The target is a yippee-like protein from flowering plants (Mesangiospermae). Its binding site is built mostly from loops and strands, with a small helical contribution.

Target sequence: MPSLASELRRPNPSLGRRKGRSRSPVARRDGWAAAMEGSVGLPRVYSCSNCGNHVCLHDDIISKSFHGTHGRAFLFSHGRNIVMGPKQDRLLMTGIHTVADAYCRDCGEVLGWRYERAYEETQRYKEGKFVFEKIKIVKENW

Starting minibinder: QKKNAKYRLTFIFQGKVIDFYSKEEEDLLKIAEELKKIVKKWLKENGYDPDGSSKGIQFQITPL

In silico complex, binder last:
């Protein structure tokens, strides 16, 4: 049954050298289409405030009302170019959660965390979602 | 109070750490519930979602 093991194998280290544009065929097409129409609908990107690595999109914000370690934080549906730290259980205001720190892939700066599991039913909407601290991200040219 | 304590509640908020001590874990659970009410009010008054606070506000009970 080696096919099961190979199907579960994480993308190998050969993909660890991502250029940040590896998932850009749609984005490249979008930029091209916008140039043809005379207006640009490029995605609004946030970058790591320490090194400029692209880590999340404005359009992926679920909530701007979170409170993180350093003040205001935004809940995002997706994160990019992120390395996850170890899972840890924490008792938060809203009950026990399993969380992992989210590190910038390029510089190692801690940008926020991902909710791995929420034990209260009303909090399960957070599972798989990223919180990035507002002071840890900057708008990229917008 | 620390001398005879069997449990410690560590409350973390905005980078500050406050410890409470008791012989009974139940006493610390009651304190944690009161702190949650105070913090929830603060979050609402300061434009945060009380359900959206996370690692910046933590409670830990540690046996001693």
């Amino acid at each position: 049954m080696p096919s099961l093991a190979s199907e579960l194998r994480r993308p190998n280290p050969s993909l660890g050298r991502r250029k940040g544009r590896s998932r850009s065929p749609v984005a490249r097409r979008d930029g091209w289409a916008a140039a043809m129409e005379g207006s640009v609908g490029l995605p609004r990107v946030y970058s790591c405030s320490n090194c400029g690595n692209h880590v999340c999109l404005h359009d992926d914000i679920i909530s701007k009302s979170f409170h993180g370690t350093h003040g205001r934080a935004f809940l995002f549906s997706h994160g990019r170019n992120i390395v996850m730290g170890p899972k840890q259980d924490r008792l938060l205001m809203t009950g026990i959660h399993t969380v992992a720190d989210a590190y910038c892939r390029d510089c190692g700066e801690v940008l926020g965390w991902r909710y791995e599991r929420a034990y209260e039913e009303t909090q399960r909407y957070k599972e798989g979602k990223f919180v990035f601290e507002k002071i840890k991200i900057v708008k990229e040219n917008w | 109070q620390k001398k005879n304590a069997k449990y410690r509640l560590t409350f973390i908020f905005q980078g500050k750490v406050i410890d409470f001590y008791s012989k009974e874990e139940e006493d610390l659970l009651k304190i944690a519930e009161e702190l949650k009410k105070i913090v929830k009010k603060w979050l609402k008054e300061n434009g945060y979602d009380p359900d959206g606070s996370s690692k910046g506000i933590q409670f830990q009970i540690t046996p001693l």

The binder's first helix and third strand meet the target around Leu91 and Met93. The binder loop running through Tyr48 to Lys55 lies along target His67 and reaches the aromatic Trp113 and Tyr115. The binder has 64 residues, so any higher number belongs to the target.

All structures and effects here are computed by prediction, not measured. Each design modifies the baseline, meaning the best design so far.

## Design 1: K36R, D51P, F59K

This variant is predicted to associate less readily than the starting baseline. Originally, binder Lys36 and Phe59 rest against Met93, Phe59 pairs its backbone with Leu91, and Asp51 contacts Thr94 and Lys126. The variant cannot be placed reliably. A charged lysine may suit the greasy Leu91 and Met93 patch poorly, but no substitution is isolated.

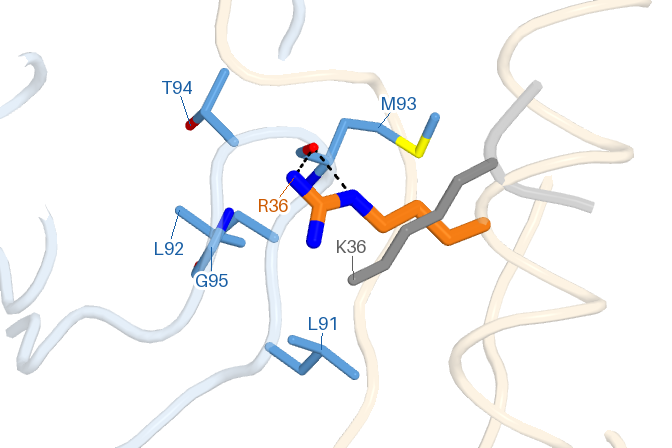
K36R near target Leu91, Met93 and Thr94, with the old side chain gray, the new one orange and target residues blue. In every panel, a dashed line is a polar contact in that particular model; a bond that most other predictions lack is treated as absent in the text.

## Design 2: V39A, Y48L, S54E

The bottom line on V39A, Y48L and S54E is poorer predicted binding. In the baseline, binder Val39 touches Met93, Tyr48 lies against Phe66, His67 and Arg72, and Ser54 hydrogen bonds to Tyr115 beside Trp113. No dependable pose emerges. Shrinking the contacting side chains could be costly, as could putting a charge beside aromatic rings.

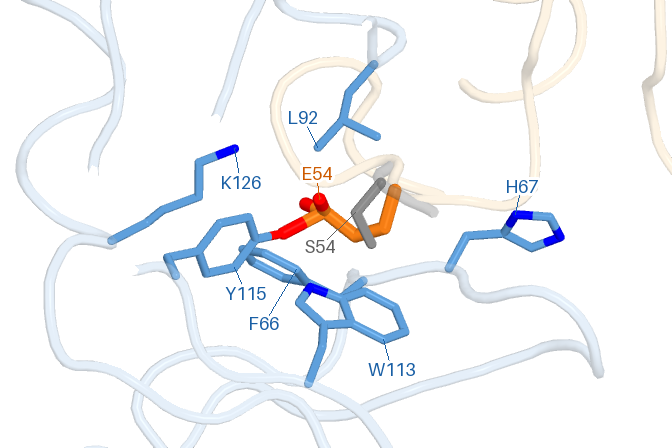
S54E with target His67, Trp113 and Tyr115.

## Design 3: D51N, K55P

As a result of D51N and K55P, predicted affinity increases, and both are carried forward. Binder Pro55 keeps the lysine's contacts with Val99 and Trp113 but gives up its salt bridge to Asp101. Asn51 only grazes Thr94 and Lys126, which the aspartate engaged more closely.

Nearby, binder Ser53 gains hydrogen bonds to Thr94 and Tyr115, while Gly52 loses its backbone bond to His67. Proline restricts the backbone and may steady a useful loop shape, though either substitution could be responsible.

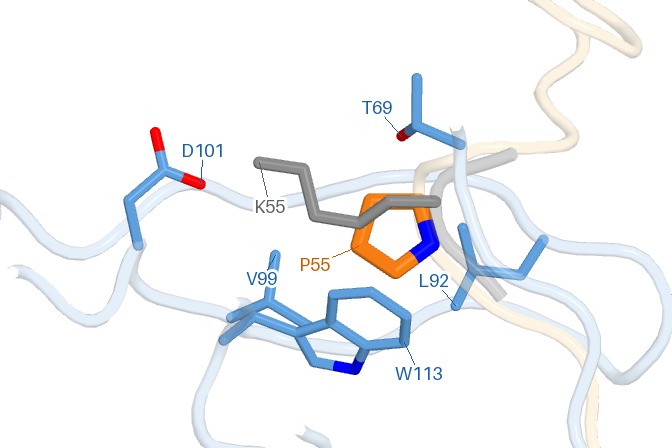
K55P with target Val99, Asp101 and Trp113.

## Design 4: K2E

Under K2E, modelled affinity holds about steady, and the baseline stays. Neither lysine nor glutamate makes lasting target contact from this binder loop position, which probably explains why reversing the charge matters little.

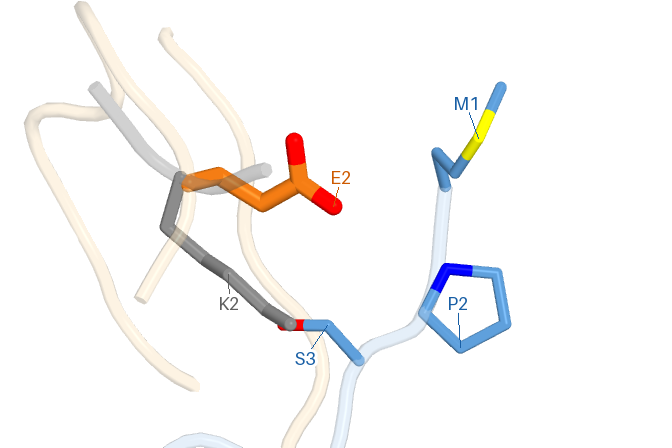
K2E with target Met1, Pro2 and Ser3, the old binder overlaid on the new pose.

## Design 5: S53A

The S53A variant is expected to associate about as readily as the baseline, and is not kept. Binder Ser53 touches Leu92 and hydrogen bonds to Thr94 and Tyr115, whereas alanine settles against Met93. Binder Asn51 gains a bond to Gln123 and Gly52 regains its bond to His67, but Ile57 leaves Met93. Gains and losses seem to cancel.

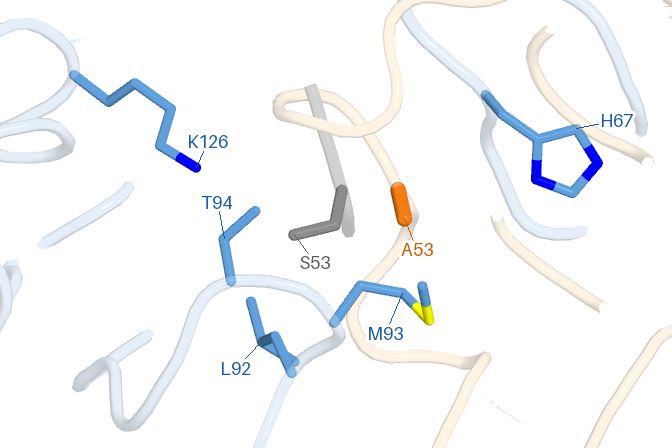
S53A with target Leu92, Met93 and Thr94.

## Design 6: K36I

For K36I, the upshot is poorer predicted binding. Both side chains contact Met93 from the binder helix, but the variant loses the hydrogen bond from binder Ser53 to Thr94. The local contacts do not explain that loss. A more hydrophobic partner for methionine is not automatically favored.

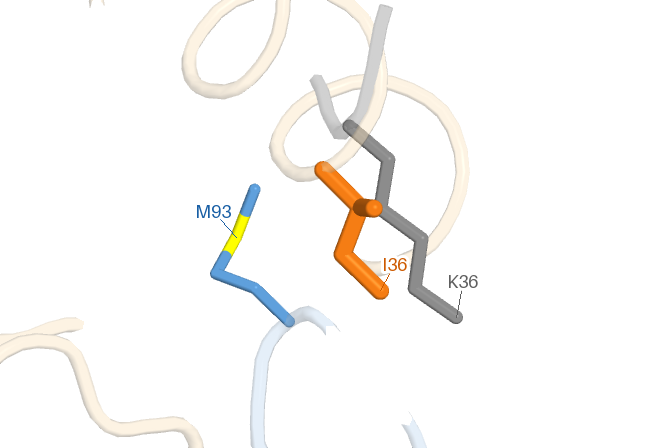
K36I beside target Met93.

## Design 7: F13L, Y48R

With F13L and Y48R, computed affinity decreases sharply. Binder Phe13 only brushes His67 in the baseline, while Tyr48 nestles among Phe66, His67 and Arg72. The variant has no trustworthy pose. Replacing that ring with a positive charge beside target Arg72 is the likelier cause, although F13L may contribute.

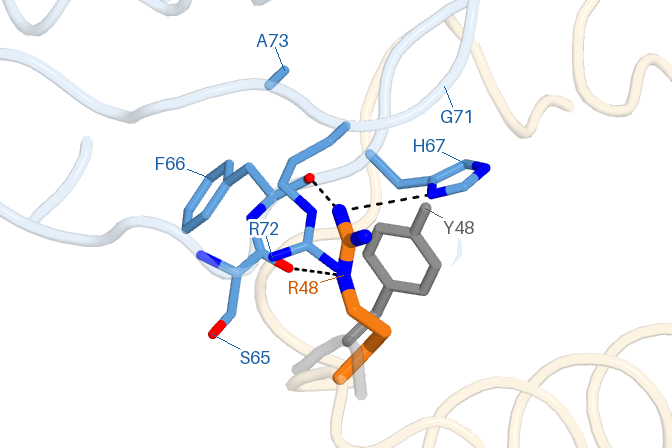
Y48R with target Phe66, His67 and Arg72.

## Design 8: S53A, S54E, P55I

Under S53A, S54E and P55I, predicted affinity goes far down. In the baseline, this binder stretch hydrogen bonds to Thr94, Tyr115 and His67 and covers Val99 and Trp113. Its new placement is uncertain. Because S53A alone is tolerated, suspicion falls on the glutamate beside Trp113, the loss of proline's rigidity, or the combination.

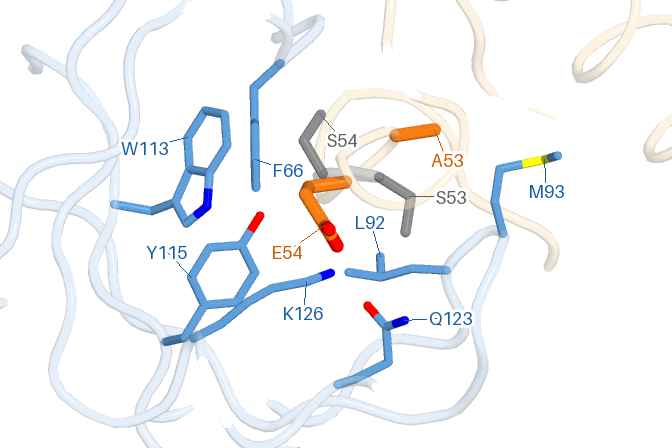
S54E and S53A with target Met93, Trp113 and Tyr115, the variant overlaid on the earlier pose.

## Design 9: D49V

The D49V variant is predicted to associate far less readily than the baseline. Binder Asp49 lies against Ser65 and pairs with it backbone to backbone, while the valine variant finds no reliable pose. Valine has the same backbone groups, so the effect may be indirect: its branched, nonpolar side chain could disfavor the loop shape that aligns them.

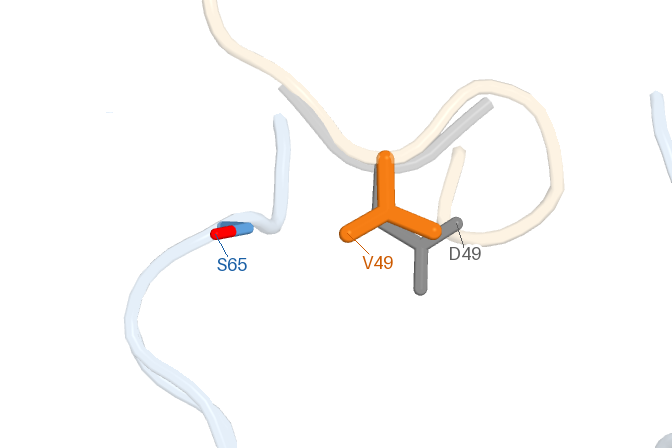
D49V beside target Ser65.

## Design 10: S53E, G56A

The net result of S53E and G56A is poorer modelled binding. Binder Glu53 keeps the serine's contacts with Leu92, Thr94 and Tyr115 and adds a hydrogen bond to the Met93 backbone. Ala56 presses on Gly68 and Thr69, which glycine only skims. These contacts do not explain the decline. Burying a charge or losing glycine's flexibility might outweigh them.

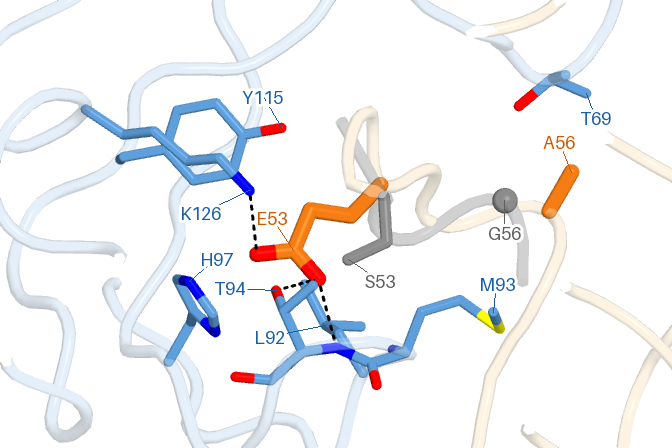
S53E and G56A with target Thr69, Leu92, Met93 and Thr94.

## Design 11: P50W, N51Y, S53H

As a result of P50W, N51Y and S53H, expected affinity decreases. In the baseline, binder Pro50 lightly touches Met93, Asn51 skims Thr94, Gln123 and Lys126, and Ser53 bonds to Thr94 and Tyr115. The new contacts cannot be read with confidence. Three aromatic side chains may be too bulky for this loop.

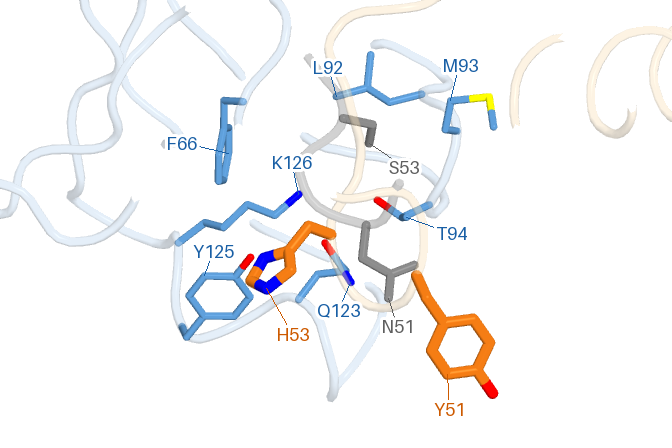
S53H and N51Y with target Thr94, Gln123 and Lys126, the variant overlaid on the earlier pose.

## Design 12: G52S, S53T, S54F

Under G52S, S53T and S54F, computed affinity drops steeply. Binder Gly52 sits close to Phe66 and Lys126, Ser53 bonds to Thr94, and Ser54 bonds to the His67 backbone. No convincing pose remains after the change. Every substitution adds bulk, and phenylalanine also removes a hydroxyl, so crowding and lost hydrogen bonding are both plausible.

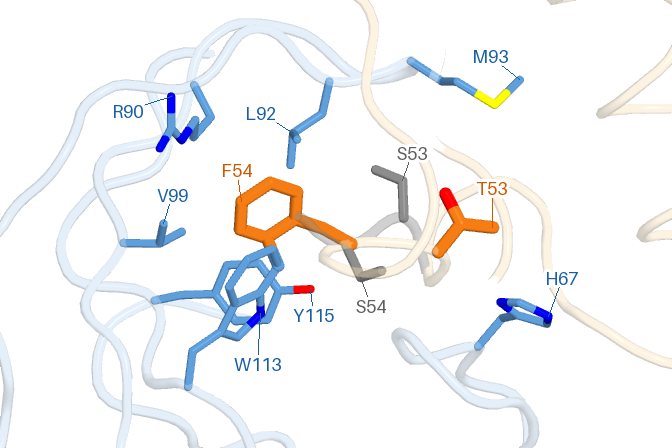
S53T and S54F with target His67, Leu92 and Trp113.

## Design 13: A32L

The A32L variant is predicted to associate more readily, and becomes the baseline. Ala32, in the binder helix, has no persistent target contact, whereas the longer leucine just reaches Leu91. Binder Phe13 also settles onto His67. Leucine may extend the hydrophobic edge of the interface or, given how light its contact is, adjust how the binder sits.

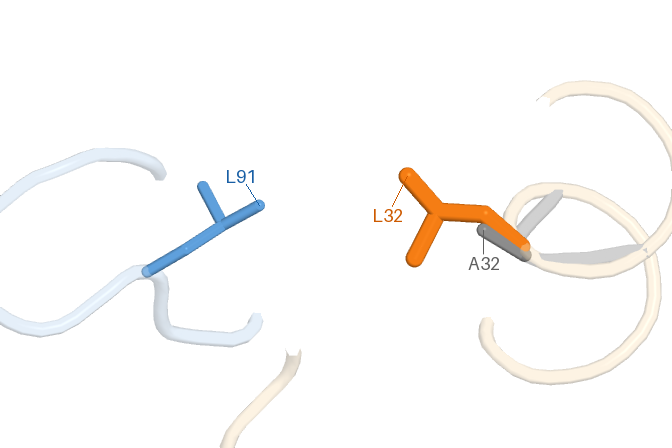
A32L beside target Leu91, the old binder overlaid on the new pose.

## Design 14: N51L, S53K

The bottom line on N51L and S53K is much poorer predicted binding. In this baseline, binder Ser53 hydrogen bonds to His97, Tyr115 and Lys126, and Asn51 grazes Thr94, Gln123 and Lys126. The variant's placement is unresolved. The new lysine could repel target Lys126, and leucine offers those polar neighbors no side-chain hydrogen bond.

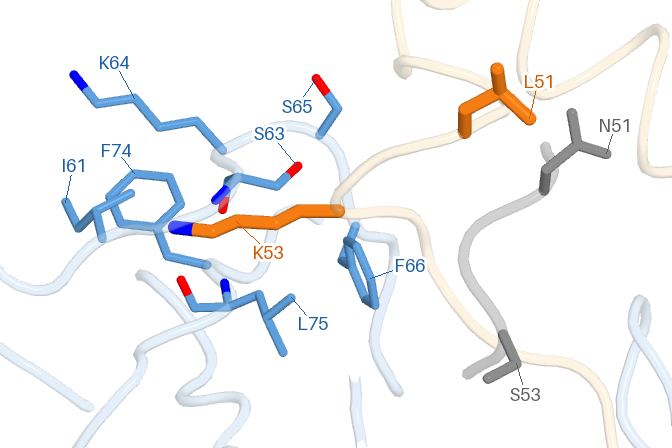
N51L and S53K with target Lys64, Ser65 and Phe66, the variant overlaid on the earlier pose.

## Design 15: V39S, E45K, S53A

As a result of V39S, E45K and S53A, predicted affinity increases greatly, and all three are kept. Binder Ser39 touches Met93 as valine does, and position 45 has no stable target contact before or after. Ala53 trades the serine's contacts for packing against Met93 and a backbone hydrogen bond to His67.

Around it, binder Asn51 bonds to Gln123, Gly52 pairs with His67, and Ser54 meets Leu92 while losing its bond to His67. Pro55 and Gln58 lose their packing against Val99 and Arg90, respectively.

A better seated loop may explain the gain. However, S53A alone gives similar bonds without benefit in design 5, so the effect may depend on the other substitutions or on binder Leu32.

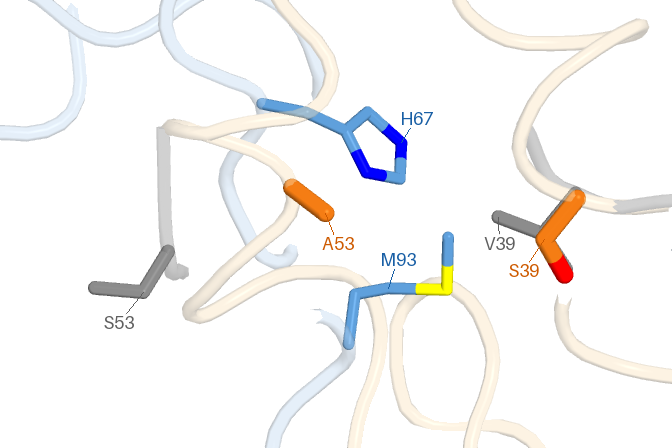
S53A and V39S with target His67 and Met93, the old binder overlaid on the new pose.

## Design 16: F59H

Under F59H, modelled affinity goes down sharply. Binder His59 keeps the backbone pairing and packing with Leu91 but loses phenylalanine's contacts with Leu92 and Met93. New contacts from binder Gln14 to His67 and Leu43 to Met93 do not compensate. The smaller, more polar ring probably covers this hydrophobic patch less well.

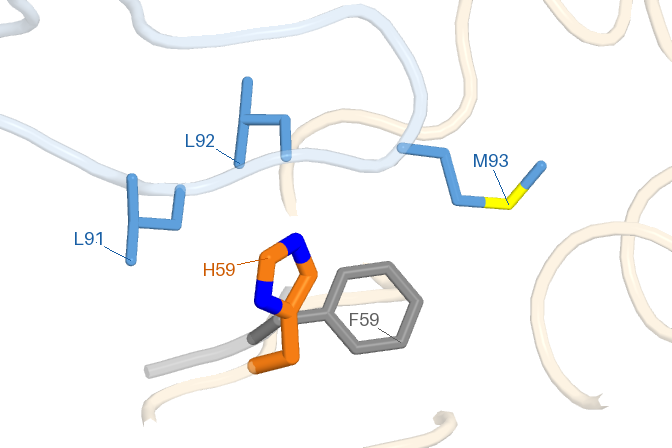
F59H with target Leu91, Leu92 and Met93.

## What the target wants

Design 15 is the best overall. It carries A32L, V39S, E45K, D51N, S53A and K55P, has a confidently modelled interface, and is predicted to bind far better than the start.

Final sequence: QKKNAKYRLTFIFQGKVIDFYSKEEEDLLKILEELKKISKKWLKKNGYDPNGASPGIQFQITPL

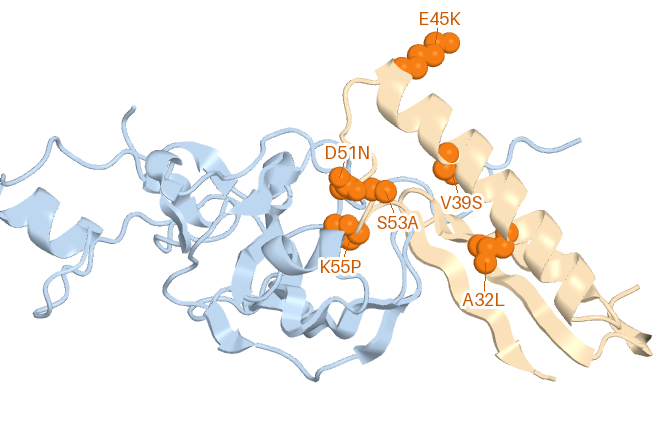
The final complex, with the target pale blue, the binder pale orange and side chains that differ from the start as orange spheres.

The predictions favor hydrophobic cover for target Leu91, Leu92 and Met93, with phenylalanine at binder position 59 and leucine at 32. Not every neighbor needs to be greasy: lysine is preferred to isoleucine at 36, and serine is accepted at 39. Target His67 is surrounded by binder Phe13, Trp42, Leu43, Tyr48 and Ile57. An aromatic ring at 48 appears valuable, although it is only replaced alongside other substitutions.

In the binder loop, the predictions favor Asp49 against Ser65, followed by Asn51 and the compact run of Gly52, Ala53, Ser54, Pro55 and Gly56. This run offers backbone hydrogen bonds to His67 and rests against Trp113. The changes to avoid, on these predictions, are valine at 49, a polar replacement for Phe59, and bulky or charged side chains at binder positions 52 to 54.